# A helical minibinder against the molybdopterin converting factor small subunit

A leucine sits on the tail of our target, the bacterial molybdopterin converting factor small subunit, just ahead of its closing glycines. It marks one end of a site made of strands, loops and a little helix, facing a 67-residue minibinder. All structures and outcomes here are computed, and none is measured.

Target: MARVTIPATLRSLCGGSQELEVAAATIDELLRAIDARCPGFYARVVEAGRLRPELAFAIDGEILPLGLHDAIAPGAEVTIVPALGGG

Starting binder: MNALLSSSAARRARKARLKAEFLEAFREDFRGFRERQRARGVSPEERARRERKFRRIYAFQMRRMLQ

Modelled complex:
Amino acid sequence: MARVTIPATLRSLCGGSQELEVAAATIDELLRAIDARCPGFYARVVEAGRLRPELAFAIDGEILPLGLHDAIAPGAEVTIVPALGGG
Amino acid sequence: MNALLSSSAARRARKARLKAEFLEAFREDFRGFRERQRARGVSPEERARRERKFRRIYAFQMRRMLQ
């Protein structure tokens, strides 16, 4: 199970939830599992088959250049920080 | 933006708005993060370490966003 912090700007998609636990082996599986509970989340984070480059991703507090196929260790803490002002 | 804002002034105003919005989101996210670590019984020392990392992530994103 991975723990995902849902940023304030996306929290309404998740009914206000600040954190989710999901079973996933890769970043893509993680985001799809979140999207199943938070419709629209995937599209906010993924574009054209890639993580949106303007987002910051961290695993266990360390900022990393992640791709959709990157593996997630059991018990990982994932943080997603979007860029604001998407225009 | 009215016609008195040049492209430079418009850019500065946009950056100020983005910064304010980002800091507001940070405050909300950080409050929740701290509450969850406390509820989990994380030691004060480890909470401080996690809070520093959390702030660092948001600081990194803010710098990148405002470049």

The binder's first helix runs from that leucine, the target's L84, past its R11 to its Q18 and E19. The second lies across the target's A56, I63 and V81 and reaches the backbone of P53 to L55. Each variant is built on the best design so far, the working design.

## F22M/Y58W

Relative to the working design, F22M/Y58W makes a poorer predicted binder. In the first helix, M22 keeps the phenylalanine's contact with target L84 but loses V81. In the second, W58 adds target P82 to V81. Binder E28 and D29 also stop packing on the target's P7–A8 loop, so the larger ring may shift the fit, though either substitution could be responsible.

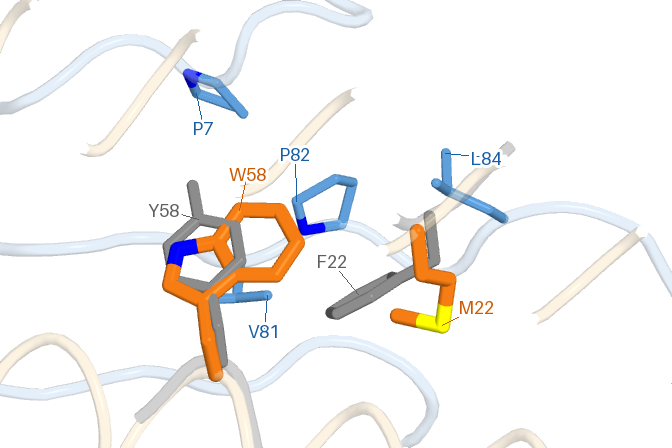
F22M/Y58W, with old side chains in gray, new ones in orange, and target P7, V81, P82 and L84 in blue. Only one of the repeated predictions is pictured each time, with dashes for its possible hydrogen bonds; the text counts only contacts that most of the models share.

## Y58R/F60Y

Y58R/F60Y is expected to weaken binding sharply. Both original rings rest on nonpolar target residues, Y58 on V81 and F60 on A56 and I63. The variant has no reliable placement, perhaps because it brings a charge and a hydroxyl to those surfaces.

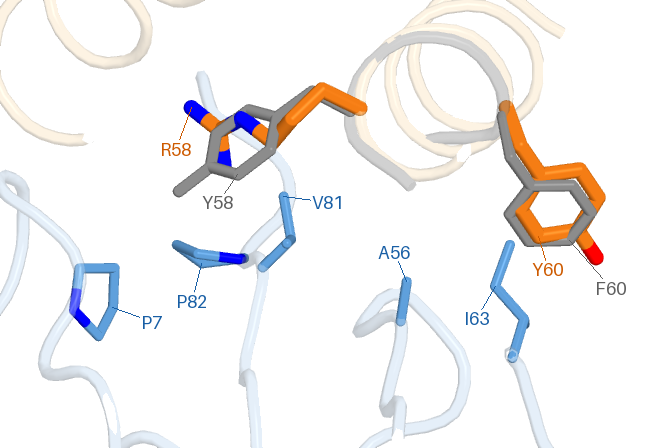
Y58R/F60Y laid onto the earlier pose, with target A56, I63 and V81.

## R40F

The prediction places R40F far below the working design. R40, in the first helix, forms salt bridges with target E19 and E77, despite lying against the positive R3. Phenylalanine can form neither, which plausibly explains why the binder no longer docks convincingly.

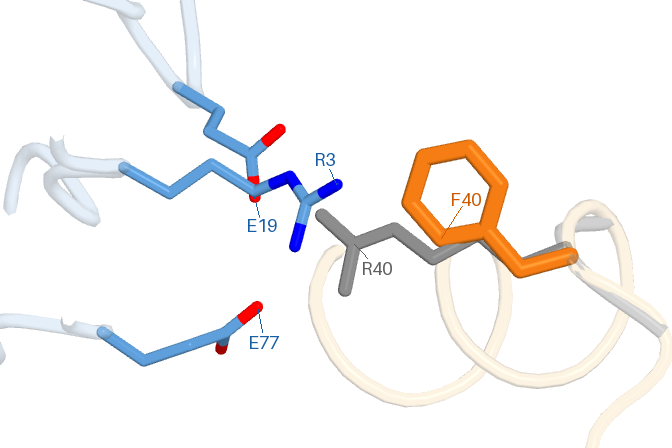
R40F laid onto the earlier pose, with target R3, E19 and E77.

## Q61L/R64H

With Q61L/R64H, the modelled binder holds the target much more loosely. In the second helix, Q61 hydrogen-bonds to the backbone of target E54 and V81, and R64 to that of P53, E54 and L55. Leucine's side chain cannot hydrogen-bond and histidine lacks arginine's reach, so losing this network may be what leaves the pose uncertain.

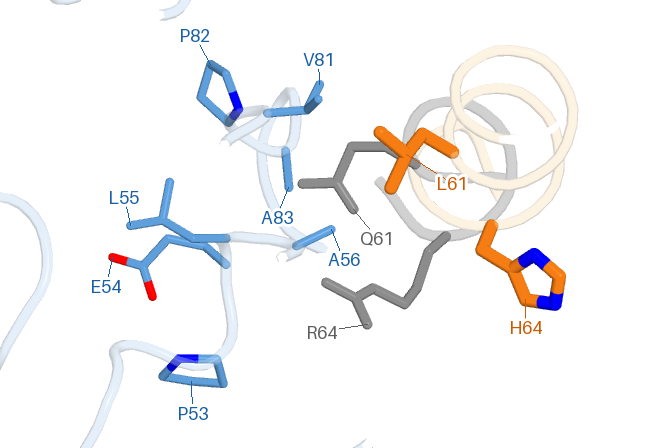
Q61L/R64H beside target P53, E54, L55 and V81.

## A20R/F60R

When A20R/F60R is introduced, predicted binding weakens. Binder A20 has no lasting target contact, whereas F60 covers target A56 and I63. A charge on that nonpolar patch is the likelier culprit, but there is no trustworthy pose to check.

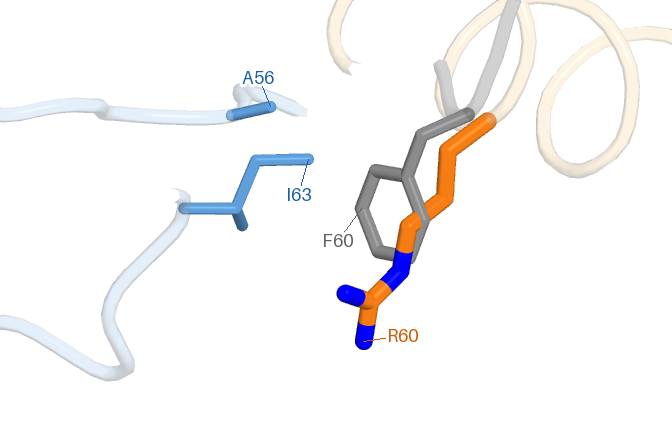
F60R beside target A56 and I63.

## R36F

R36F yields a poorer binder in the prediction. R36, in the first helix, hydrogen-bonds to target Q18, forms a salt bridge with E19 and packs on both. F36 keeps only the E19 packing. Salt bridges from binder E28 to target R11 and binder K53 to target E62 also disappear, so the cost may extend beyond this position.

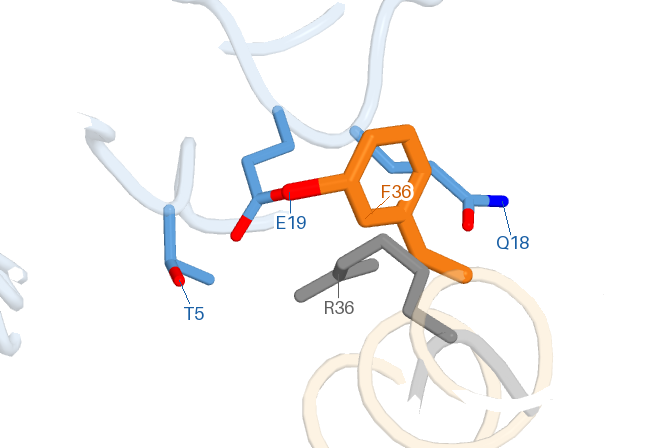
R36F beside target T5, Q18 and E19.

## E21M/Q61Y

E21M/Q61Y should, by the calculation, weaken binding greatly. Binder E21 only grazes target L84, while Q61 fits against A56 and V81 and bonds to the backbone. No dependable complex emerges, possibly because tyrosine is too bulky for the glutamine's place.

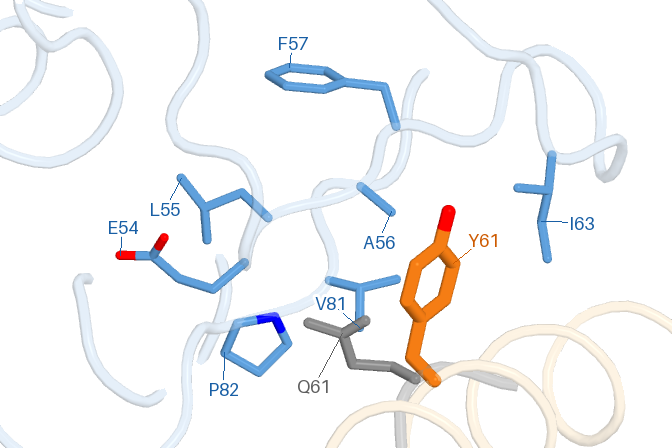
Q61Y beside target E54, A56 and V81.

## R14Q/Q61K

R14Q/Q61K comes out far below the working design in predicted binding. Binder R14 merely brushes the target's terminal G87, so suspicion falls on position 61. Lysine can donate hydrogen bonds but cannot accept them as an amide does. With the placement unresolved, that explanation stays tentative.

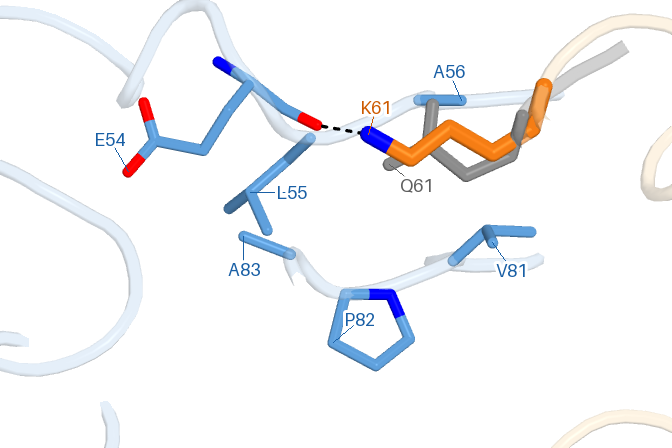
Q61K beside target E54, A56 and V81.

## E28R/R36K

The E28R/R36K variant is predicted to bind more loosely. E28 packs on target A8 and pairs with R11, so arginine there would set like charges together. K36 keeps its charge but has less reach toward target Q18 and E19. The pose is too uncertain to separate these effects.

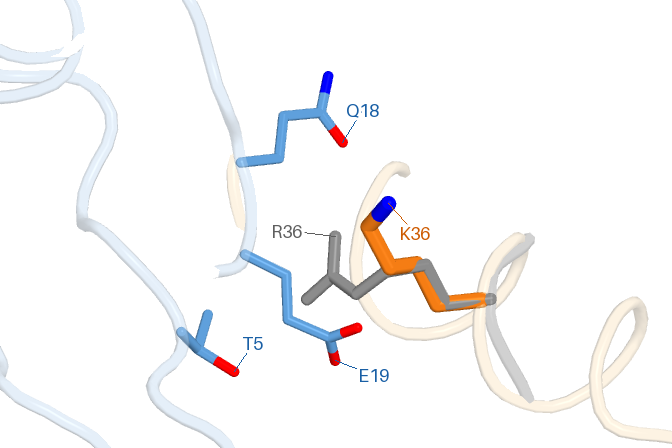
R36K beside target T5, Q18 and E19.

## R36H

Introducing R36H weakens computed binding. Histidine preserves the hydrogen bond to target Q18 and the packing on Q18 and E19, but loses the salt bridge. Together with R36F, this suggests that the charge pair is useful in the starting design.

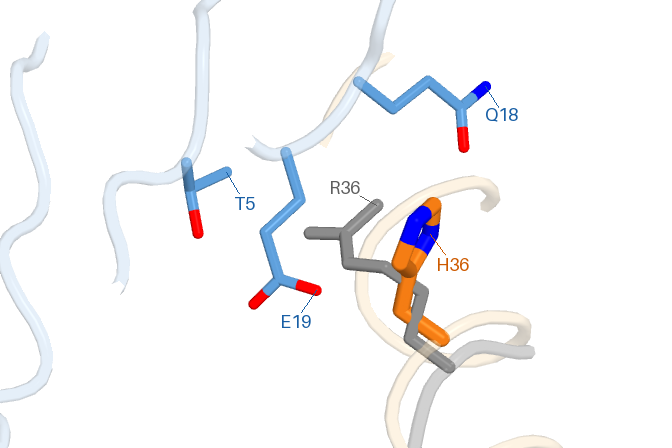
R36H beside target T5, Q18 and E19.

## Q61H/M65I

Q61H/M65I makes a far poorer predicted binder than the working design. Histidine changes the geometry of Q61's backbone bonds, and branched isoleucine replaces a flexible methionine lying on target A83 and L84. Either could explain the lack of a settled pose.

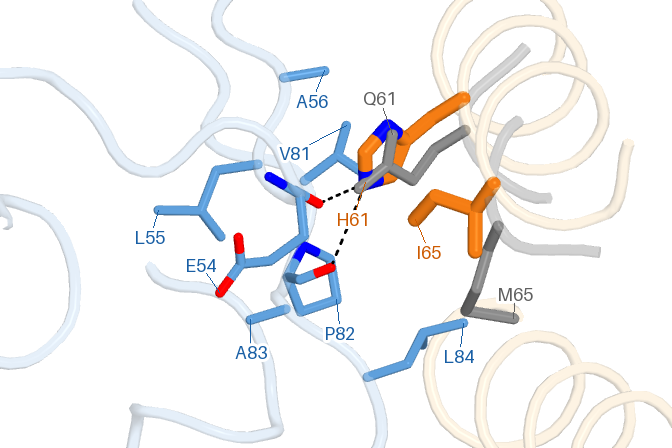
Q61H/M65I beside target E54, V81, A83 and L84.

## F54Q/F60M

F54Q/F60M is expected to weaken binding. Binder F54 hardly reaches target T79, and F60 covers A56 and I63. Methionine is still nonpolar but offers no flat ring, which may matter here, although the model cannot place this variant with confidence.

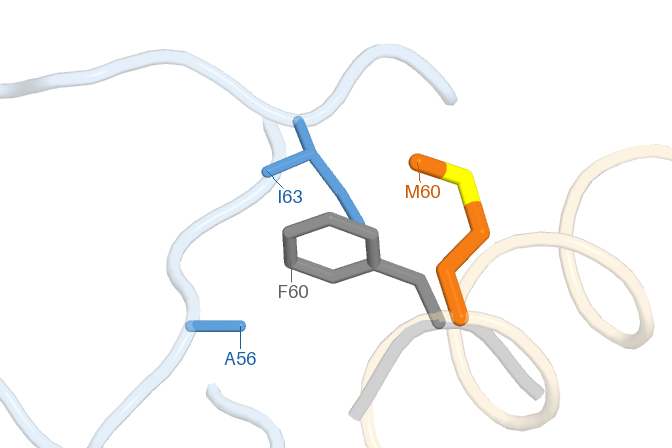
F60M beside target A56 and I63.

## F33Y

The calculation puts F33Y above the working design. F33, in the first helix, has no consistent target contact, whereas Y33 packs on target E77 and hydrogen-bonds to it. The added hydroxyl seems to give an already suitable ring a polar partner, even as binder R40 loses its own salt bridge to E77. Binder Q61 gains a bond to the backbone of target P82, but so it does in several poorer variants. F33Y is carried forward.

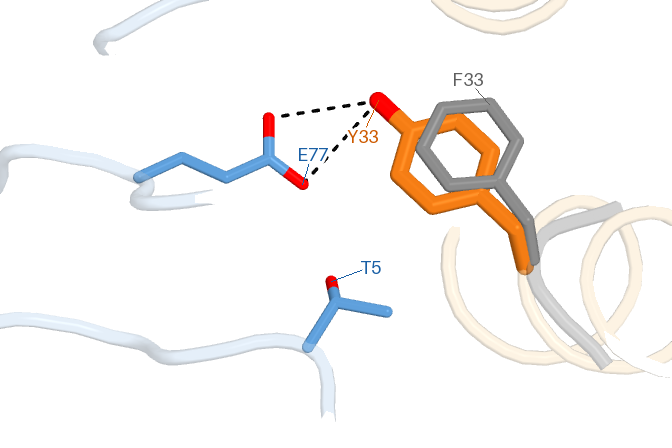
F33Y beside target T5 and E77.

## K53T/Y58D

With K53T/Y58D, modelled binding is much looser. K53 packs on target G61 and pairs with E62, and Y58 rests on V81. Threonine removes the salt bridge and aspartate offers a charge to a nonpolar surface, either of which could account for the ill-defined complex.

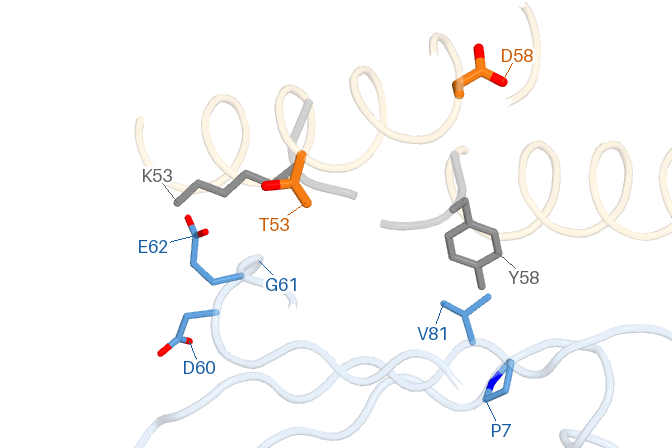
K53T/Y58D laid onto the earlier pose, with target G61, E62 and V81.

## R40D/Q61Y

When R40D/Q61Y enters the working design, predicted binding falls steeply. Aspartate reverses the charge facing target E19, and tyrosine displaces an amide now bonded to the backbone of E54, V81 and P82. No credible pose remains, and both changes are plausible causes.

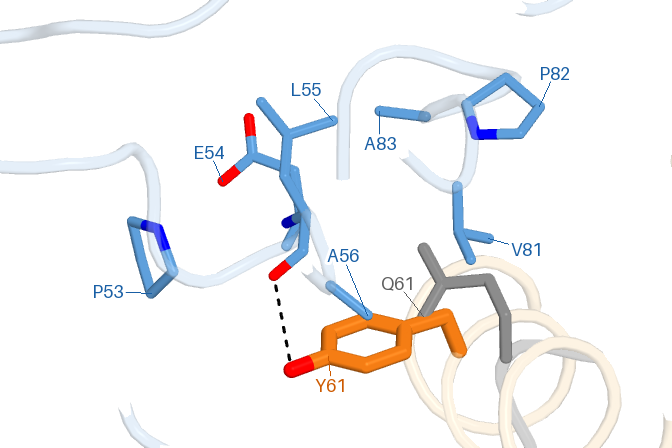
Q61Y beside target E54, V81 and P82.

## A25I/R36F

A25I/R36F makes a better predicted binder than the working design. In the first helix, A25 only skims target A8 and T9, while I25 packs on T9 and L84, apparently filling the space between them. F36 gives up arginine's polar bonds but packs on both Q18 and E19, and binder D29 gains a backbone hydrogen bond to Q18.

R36F alone was unfavorable in the starting design. Isoleucine may outweigh that cost, or Y33, one turn away, may now make the ring a better fit. These variants cannot distinguish the two. Both substitutions are carried forward.

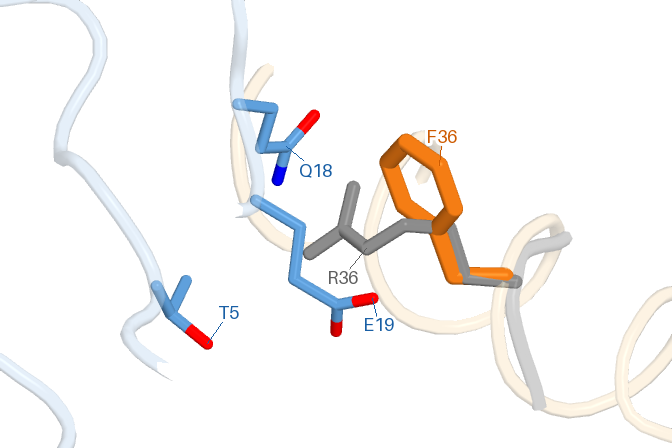
R36F beside target T5, Q18 and E19.

## K53H/I57V

K53H/I57V is expected to weaken binding severely. H53 stays on target G61 but trades the E62 salt bridge for a hydrogen bond to the D60 backbone. The shorter V57 keeps target A58, I63 and V81 but loses G61. The first helix gains some contacts, yet I25 leaves target T9 and E28 loses its R11 salt bridge, suggesting that the whole binder shifts.

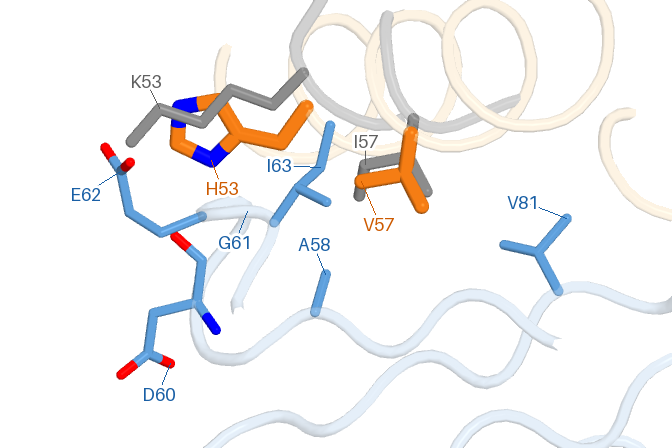
K53H/I57V beside target A58, D60, G61, E62, I63 and V81.

## K19R/F60W

K19R/F60W ranks above the working design in predicted binding. Neither lysine nor arginine at binder position 19 holds a target contact. F60 by now touches only target I63, whereas W60 spans A56 and I63, and binder E21 gains packing on L84. The broader ring is the likelier source of the gain, though it is not tested alone. Both substitutions are carried forward.

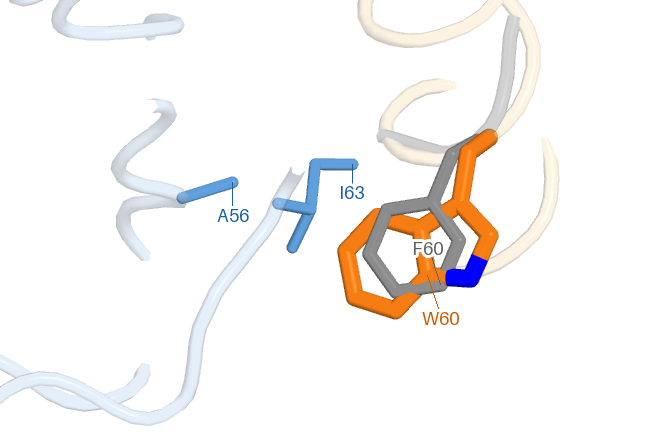
F60W beside target A56 and I63.

## R14N/D29A

The R14N/D29A variant is predicted to bind far more loosely. Binder R14 has no persistent contact, but D29 packs on target P7, hydrogen-bonds to the A8 backbone and pairs with R11. Alanine can make neither polar bond, which probably explains why no clear pose survives.

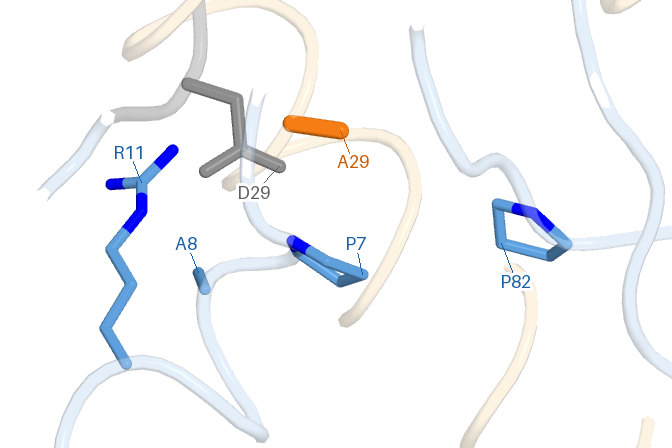
D29A beside target P7, A8 and R11.

## The final design

The best design overall carries K19R/A25I/F33Y/R36F/F60W. Its predicted binding is far better than the starting binder's, and its interface is modelled with confidence.

Final binder: MNALLSSSAARRARKARLRAEFLEIFREDFRGYREFQRARGVSPEERARRERKFRRIYAWQMRRMLQ

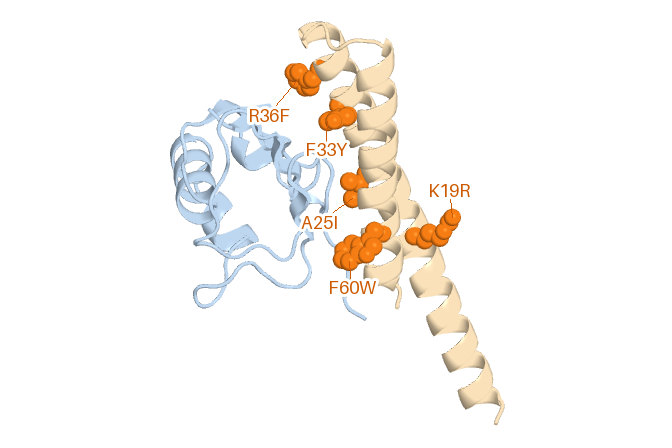
The final complex, with the target in pale blue, the binder in pale orange and side chains that differ from the start as orange spheres.

## What this target wants

The predictions favor a nonpolar center with well-placed polar anchors around it. On the binder, F22, I25 and M65 gather around target L84, I57 and Y58 cover V81, and W60 spans A56 and I63. These positions appear to want full-sized hydrophobic side chains, with a broad ring at 60.

Among the anchors, the predictions favor acids at binder 28 and 29 for target R11, tyrosine at 33 for E77, arginine at 40 for E19, and lysine at 53 for E62. Q61 and R64 supply hydrogen bonds to the target's backbone. Every variant replacing Q61 fares far worse, though each has a second change. Position 36 depends on context, with arginine favored at the start and phenylalanine accommodated alongside I25 and Y33.

The computed results argue against putting charges on the nonpolar patches, removing or reversing the anchoring charges other than R36, and disturbing the backbone bonds. They favor extending side chains that fall just short of the target while keeping those anchors in place.